# Recognizing a helix and its flanking loops on a Nocardia CHAP domain

A binder at this site had to satisfy two kinds of chemistry at once. The target, a CHAP domain-containing protein from an unclassified Nocardia, presented aromatic rings on a helix and a nearby loop, bordered by charged and polar side chains. Covering the rings meant also accommodating those neighbors, which are costly to strip of water without a partner. All structures and binding effects described here were computed, and none was measured.

Target sequence: MEKRPYNISDAWCASFASWLWEKAGYKVNWTNKNYVPSIWSDAKRMGLAANAANAQPGDMIIFDWQGDGNPDHVGIVESVNGNSITTIEGNSSDAIRRNNYRVGTSSLVGVVKPPPAGTQAQNVAV

Starting nanobody sequence: QVQLVESGGGLVQAEGSLRLSCLVSGDFSDYVFLGWYRQAPGKQREFVARIFYLGGTSYADSVRGRFTISKDNSKKTLYLQMGSLQPEDTAVYYCRLQDLSSYWGQGTQVTVSS

Structure prediction before any mutation:
């Protein structure tokens, strides 16, 4: 019996990140808040995407672990100390885990900045 | 502070159907996902189906097309409709609620006879 490639991180890591942002009061009209490539695409169109060197607590942080050009995992930045980023991630081995990364890690695609307080980010269909 | 109680398991013949229920006590309106997992004797617990608070469902390949996850918010109940059951579906089925913590039910036995 052949196992499918296991990319369960897409199954609920995006849902966890989106859920945390909603609880924090960040208002974003996502196309698909359960799907990492959709989150990243929306973030770029809405002007919320930034380099991982600009990571700050509360940002979404986007990964491409497979290295195929399609982002496949997302977490939330919990803290930054110099070039060390601590994240909280859903679906990290089917659990919530804290992980550490350095700015410049090759799998880091970028971060998504929350919209300014009291505003709603829109994914304008164009 | 969240408790989950599964029901609806039992003995069923192959090709039969069962509907599992999971009653959730506590906050049913604030979660990342609700899900079903199963554990056959001598095997590790495996994912079966997941429904997200924010919309959407996910299924393990072995059950896609045969099982349907759903919920009823007014009854605070998660369901798993299982059709075309096979002996390989025999397991203890567990309900899971995920928020910042992971909450599990006690499990309900499903036995599919050939």
């Amino acid at each position: 019996m052949e196992k499918r490639p296991y990319n369960i991180s897409d199954a609920w890591c995006a849902s966890f990140a989106s859920w945390l942002w909603e609880k924090a009061g960040y208002k974003v009209n996502w196309t698909n808040k359960n799907y990492v490539p959709s989150i990243w695409s929306d973030a770029k169109r809405m002007g919320l995407a930034a380099n991982a060197a600009n990571a700050q607590p509360g940002d979404m942080i986007i990964f491409d672990w497979q290295g195929d050009g399609n982002p496949d995992h997302v977490g939330i930045v919990e803290s930054v100390n110099g070039n060390s980023i601590t994240t909280i991630e859903g679906n990290s081995s089917d659990a919530i885990r804290r992980n550490n990364y350095r700015v410049g890690t090759s799998s880091l695609v970028g971060v998504v900045k929350p919209p300014p307080a009291g505003t709603q980010a829109q994914n304008v269909a164009v | 502070q969240v408790q989950l109680v599964e029901s609806g398991g039992g003995l069923v013949q192959a090709e039969g159907s069962l509907r599992l229920s999971c009653l959730v006590s506590g906050d049913f309106s604030d979660y990342v996902f609700l899900g079903w997992y199963r554990q056959a004797p001598g095997k590790q617990r495996e994912f079966v189906a997941r429904i997200f608070y924010l919309g959407g469902t996910s299924y393990a390949d072995s059950v896609r097309g045969r099982f349907t996850i759903s919920k009823d918010n007014s009854k605070k109940t998660l369901y798993l409709q299982m059709g075309s059951l096979q002996p390989e579906d025999t397991a203890v089925y567990y309900c899971r609620l995920q928020d910042l913590s992971s909450y599990w039910g006690q499990g309900t036995q499903v036995t599919v006879s050939s």

Residues are numbered sequentially along each chain, rather than by an antibody scheme, and belong to the nanobody unless assigned to the target. Each design was made from and compared with the reference, the best design up to that point.

## 1. Gly55Leu

In CDR2, the backbone of Gly55 formed a hydrogen bond with target Asn34. Replacing it with leucine brought a large predicted loss, and the nanobody could not be placed reliably. Glycine permits backbone angles that strain other residues, and the loop may have needed that freedom.

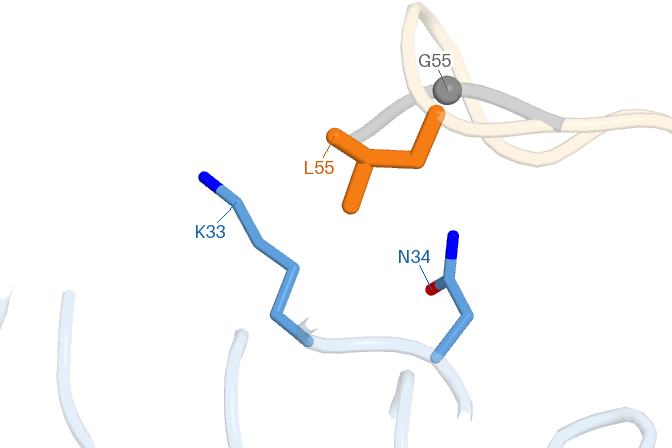
Gly55Leu overlaid on the earlier pose near target Lys33 and Asn34, with the old residue in gray, the new in orange and target residues in blue. Each close-up shows one of several predicted models, with close polar atoms joined by dashes; the text counts only contacts that most of the models share.

## 2. Phe52Leu

The ring of Phe52, also in CDR2, lay against target Trp12 and Ser15. The calculation favored leucine, and this design became the reference.

Leu52 touched target Asn34, while Arg50 gained a salt bridge to target Asp10. Leu54 lost contact with target Trp19 and Lys33, and the Gly55 hydrogen bond disappeared. The smaller side chain probably let the loop settle differently.

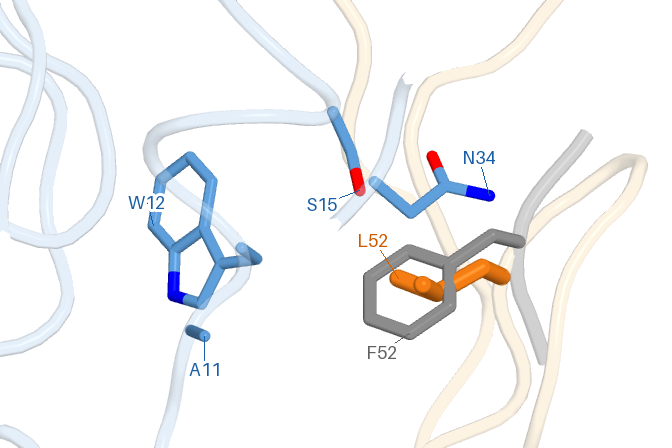
Phe52Leu with target Ala11, Trp12, Ser15 and Asn34.

## 3. Gly56Phe/Asp99Ser

Gly56 in CDR2 had no persistent contact with the target, whereas Asp99 in CDR3 rested against target Trp19. Together the replacements gave a predicted gain, and both were carried into the new reference.

Phe56 only grazed target Asn34, and Ser99 stayed against target Trp19. Leu52 and Tyr53 gained contact with target Ser15, and the Tyr31 backbone bond to target Trp19, seen in the starting design, was regained. A neutral serine may be easier to bury beside an indole than a carboxylate, but neither replacement was tested alone.

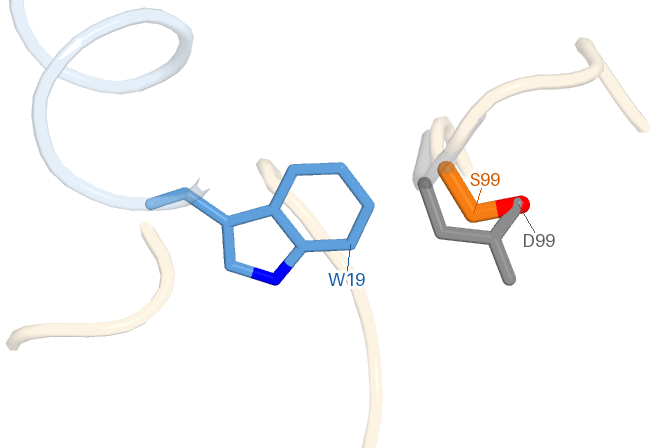
Asp99Ser beside target Trp19.

## 4. Arg50Lys

Arg50 in CDR2 leaned on target Trp12 and formed a salt bridge with target Asp94. Lysine preserved the charge, yet was strongly disfavored by the calculation.

Lys50 still touched target Trp12 but paired with target Asp10 instead. Arginine's flat guanidinium group can lie against a ring while donating several hydrogen bonds, a combination that lysine probably could not reproduce.

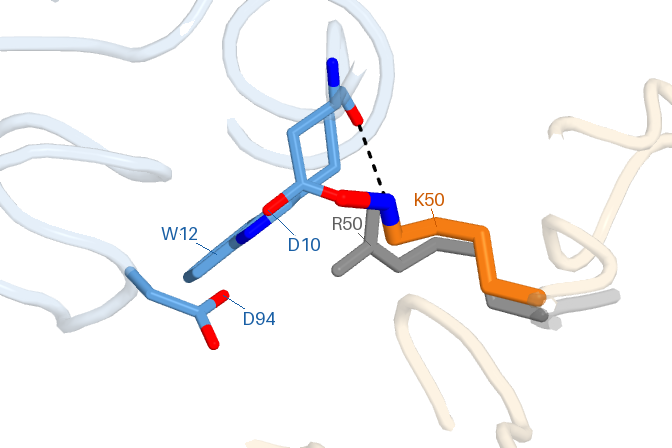
Arg50Lys among target Asp10, Trp12 and Asp94.

## 5. Leu100Ile

Leu100 in CDR3 covered target Phe16 and Trp19. Its isomer isoleucine left predicted binding about the same, and the reference was kept. Ile100 retained the contact with target Trp19 but not with Phe16, suggesting some latitude in the shape of this hydrophobic side chain.

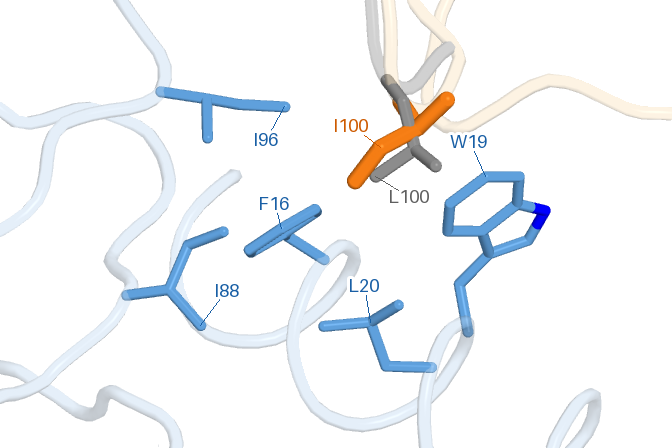
Leu100Ile with target Phe16, Trp19, Leu20, Ile88 and Ile96.

## 6. Arg50Ile

Here isoleucine took the place of the arginine that spanned target Trp12 and Asp94. The predicted loss was large, and no dependable binding arrangement emerged. Isoleucine offers neither reach nor charge to this acidic region. Taken with lysine, the result suggested that the position needed arginine's particular shape and chemistry.

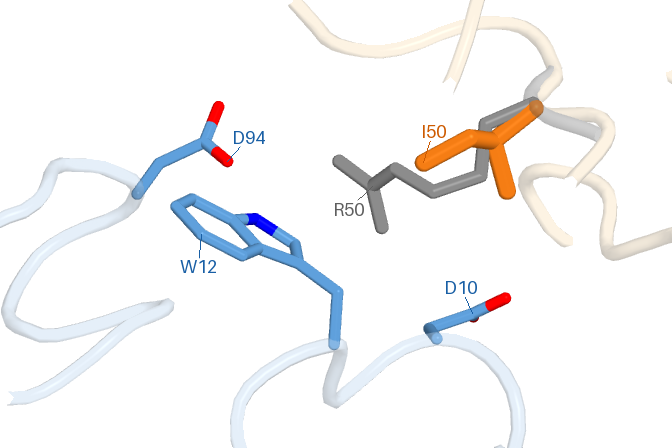
Arg50Ile overlaid on the earlier pose, with target Asp10, Trp12 and Asp94.

## 7. Leu52Met/Tyr53Phe

Leu52 touched target Ser15 and Asn34. In the reference, its CDR2 neighbor Tyr53 lay along target Ser15, Trp19 and Glu22, hydrogen bonding to Glu22 and to the backbone of Trp19. The calculation strongly disfavored the double replacement and left its placement uncertain.

Phenylalanine lacks the hydroxyl suited to those bonds, and methionine is longer and more flexible than leucine. Either difference, or both, could have been responsible.

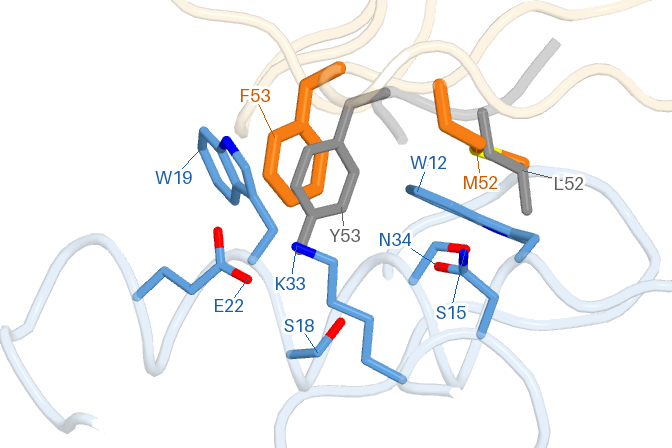
Leu52Met/Tyr53Phe near target Trp12, Ser15, Trp19, Glu22 and Asn34.

## 8. Thr57Asn

Thr57 in CDR2 made no lasting contact with the target. Asparagine produced no appreciable predicted change and was not retained. It too stayed clear of the target, which probably explained the indifference, although Leu52 lost its contact with target Ser15.

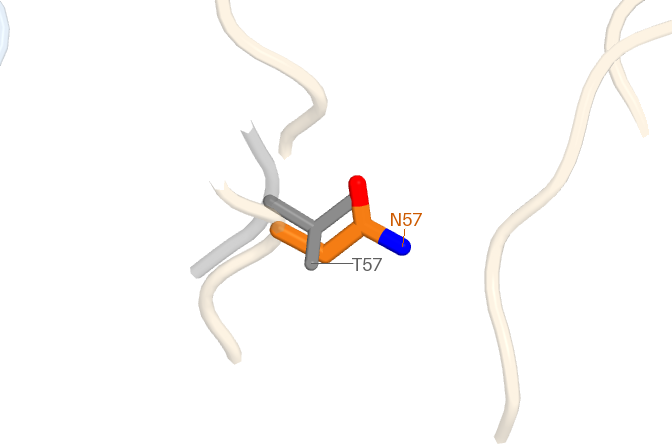
Thr57Asn, with no target residue near enough to be drawn.

## 9. Tyr31Ile

Tyr31 in CDR1 engaged target Trp19 through a backbone hydrogen bond. Isoleucine led to a predicted loss. The bond survived, so the contacts did not explain the result; the tyrosine side chain may have helped to shape the loop.

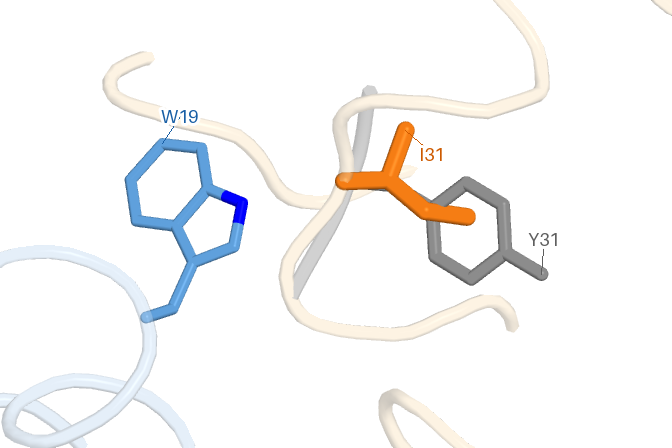
Tyr31Ile beside target Trp19.

## 10. Tyr53Trp

Tyr53, which lay along the target helix and bonded to its Glu22 and Trp19, was exchanged for a larger aromatic residue. The calculation rated the two about equally, so tyrosine stayed.

Trp53 spread across target Ser15, Ser18, Trp19, Glu22 and Lys33 and formed a hydrogen bond with the backbone of target Ser15. Val32 also reached target Trp12. Broader coverage and a new bond plausibly offset the loss of tyrosine's hydrogen bonds.

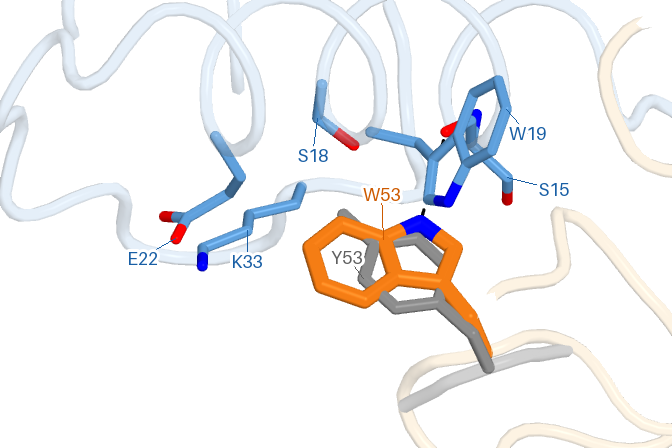
Tyr53Trp with target Ser15, Ser18, Trp19, Glu22 and Lys33.

## 11. Tyr53Thr

Threonine kept a hydroxyl at position 53 but removed the ring that had covered target Ser15, Trp19 and Glu22. A large predicted loss followed.

Thr53 merely brushed target Lys33, and the Tyr31 backbone bond to target Trp19 was lost. The short side chain apparently could neither cover the helix nor carry its hydroxyl to tyrosine's partners.

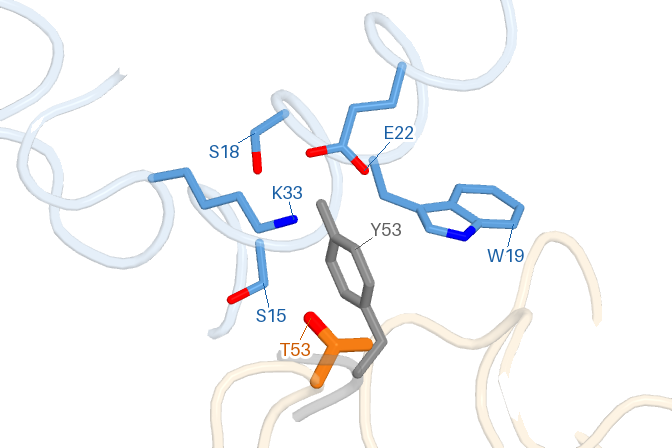
Tyr53Thr near target Ser15, Ser18, Trp19, Glu22 and Lys33.

## 12. Asp30Thr

Asp30 in CDR1 made a hydrogen bond with target Trp19 and a salt bridge with target Lys23. Threonine was heavily disfavored by the calculation, which found no trustworthy geometry for the complex. A neutral side chain cannot form the ion pair, and its removal may have released this edge of the interface.

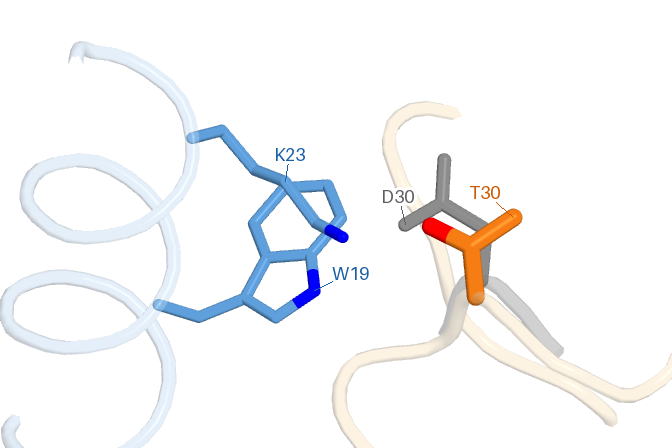
Asp30Thr with target Trp19 and Lys23.

## 13. Val32Pro/Phe33Leu

Within CDR1, Val32 nestled against target Ser15, Phe16 and Trp19, and Phe33 met target Trp12. Replacing both caused a large predicted loss, with no well-defined complex.

Proline constrains the backbone and removes its amide hydrogen, while leucine gives up a contact between aromatic rings. Their separate effects could not be distinguished.

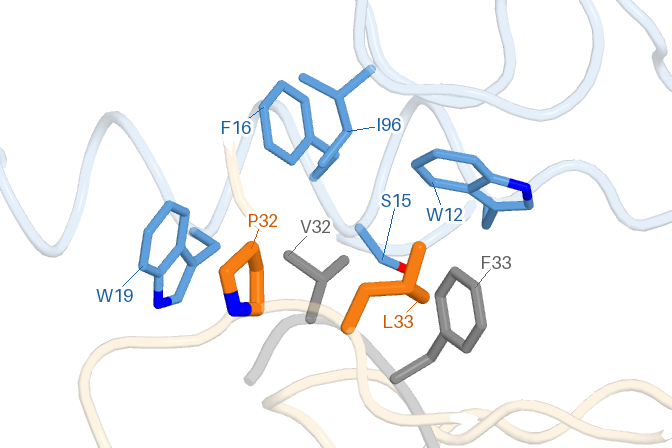
Val32Pro/Phe33Leu with target Trp12, Ser15, Phe16, Trp19 and Ile96.

## 14. Tyr31Arg

Arginine was introduced at Tyr31, whose backbone bonded to target Trp19. The calculation disfavored it by a wide margin and could not dock the design with confidence.

Both isoleucine and arginine had now fared worse than tyrosine, consistent with a structural role for the ring. A positive charge near target Lys23 might have added a further penalty.

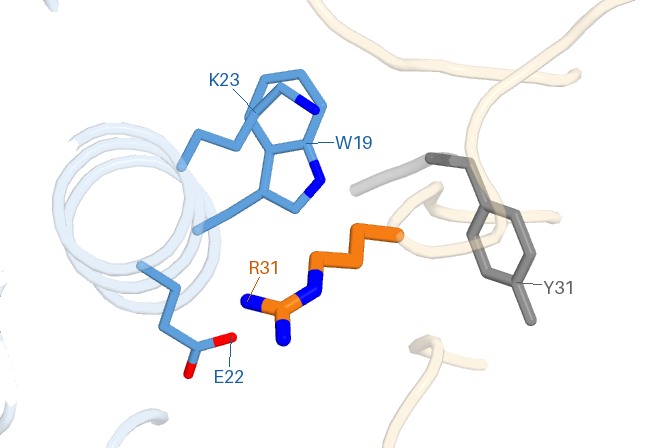
Tyr31Arg overlaid on the earlier pose near target Trp19, Glu22 and Lys23.

## 15. Tyr53Ile

Isoleucine offered a purely aliphatic substitute for the tyrosine that covered the target helix and bonded to its Trp19 and Glu22. The outcome was a large predicted loss and an unresolved binding mode. Since tryptophan had been tolerated and threonine had not, the position seemed to need a long aromatic side chain, probably with a hydrogen-bond donor.

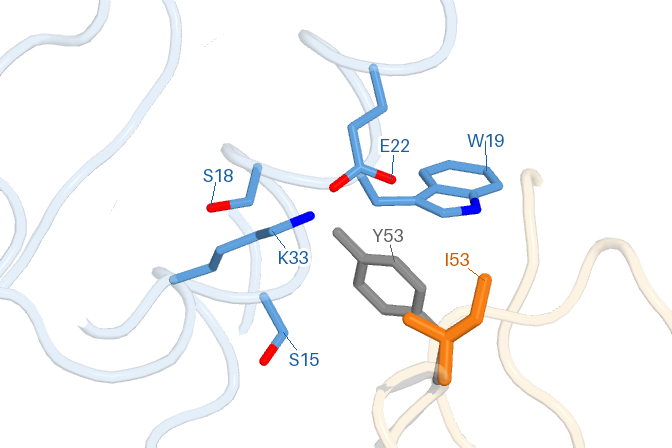
Tyr53Ile overlaid on the earlier pose, with target Ser15, Ser18, Trp19, Glu22 and Lys33.

## 16. Val32Phe

Val32, seated against target Ser15, Phe16 and Trp19, was enlarged to phenylalanine. This design was strongly disfavored by the calculation.

Phe32 kept those contacts and added target Trp12. However, Asp30 and Tyr31 lost their hydrogen bonds to target Trp19, and Leu52 parted from target Ser15. The ring probably acted as a wedge, gaining contact at its neighbors' expense.

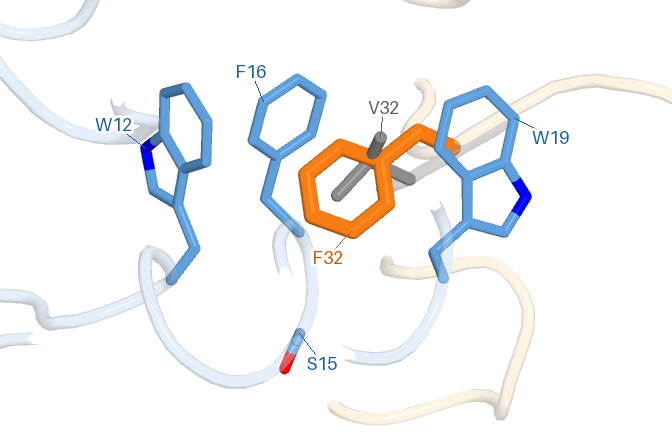
Val32Phe against target Trp12, Ser15, Phe16 and Trp19.

## 17. Leu54Asp

In the reference, Leu54 of CDR2 rested against target Lys33. Aspartate yielded a predicted gain, and this design became the reference.

Asp54 kept that contact and added a hydrogen bond to target Asn34. Tyr53 also reached target Lys33, although Arg50 lost its salt bridge to target Asp94. A carboxylate likely suited this polar, positively charged loop better than a hydrocarbon, even without forming a salt bridge of its own.

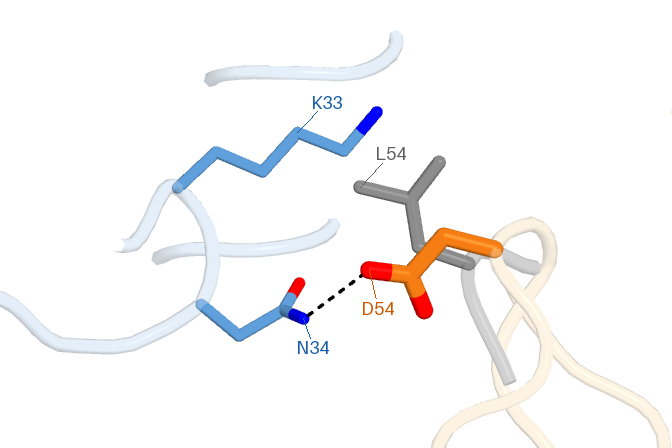
Leu54Asp beside target Lys33 and Asn34.

## 18. Val32Phe

With Asp54 in place, phenylalanine again replaced the valine that touched target Ser15, Phe16 and Trp19. Once more the predicted loss was large.

Phe32 added contact with target Trp12, and target Lys33 gained a hydrogen bond from Tyr53 and a salt bridge with Asp54. Yet Leu52 left target Ser15 and Asn34, and Tyr53 lost its bond to the backbone of target Trp19. Disruption of neighboring contacts in both backgrounds pointed to limited room at position 32.

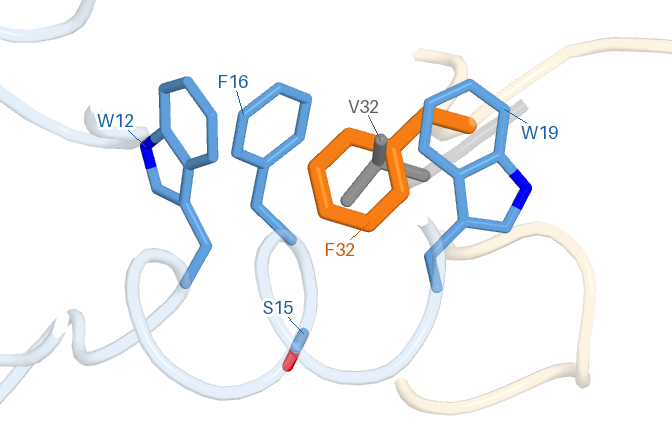
Val32Phe in the Asp54 background, with target Trp12, Ser15, Phe16 and Trp19.

## The resulting complex

Design 17, carrying Phe52Leu/Leu54Asp/Gly56Phe/Asp99Ser, was the best overall. It showed a large predicted gain over the starting nanobody, and its interface was modelled with moderate confidence.

Final nanobody sequence: QVQLVESGGGLVQAEGSLRLSCLVSGDFSDYVFLGWYRQAPGKQREFVARILYDGFTSYADSVRGRFTISKDNSKKTLYLQMGSLQPEDTAVYYCRLQSLSSYWGQGTQVTVSS

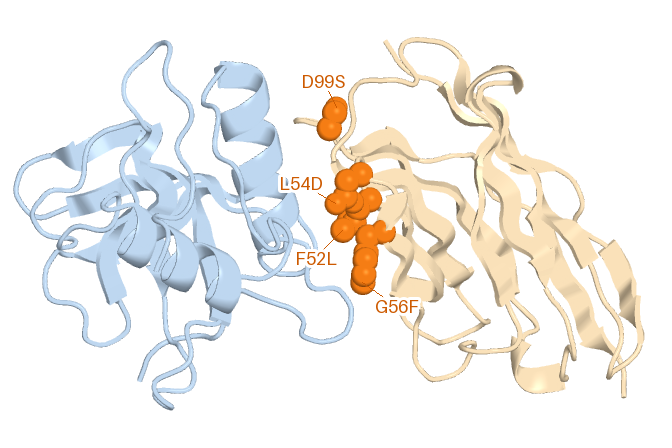
The whole final complex, with the target in pale blue, the nanobody in pale orange and the side chains that differ from the start as orange spheres.

## What this target asks of a binder

The predictions favored close-fitting side chains around the target's aromatic residues. Against target Phe16 and Trp19, this meant a compact valine at position 32 and leucine or isoleucine at 100. Along the helix by target Trp19 and Glu22, it meant an aromatic hydrogen-bond donor at 53, either tyrosine or tryptophan. Target Trp12 was covered by Phe33, Gln98 and Arg50, the last preferred to both lysine and isoleucine.

At the polar margins, the calculation favored aspartate at 30, facing target Lys23, and at 54, beside target Lys33 and Asn34. Tyr37 and Arg96 held target Asp94 in the model, although neither was varied. Leucine was preferred to phenylalanine at 52, and Phe56 and Ser99 were favored as a pair.

The predictions argued against added bulk at positions 32 and 55, short branched side chains at 53, and giving up Asp30, Tyr31 or Arg50. Extra contacts brought no predicted benefit when they came with the loss of neighboring hydrogen bonds to target Trp19.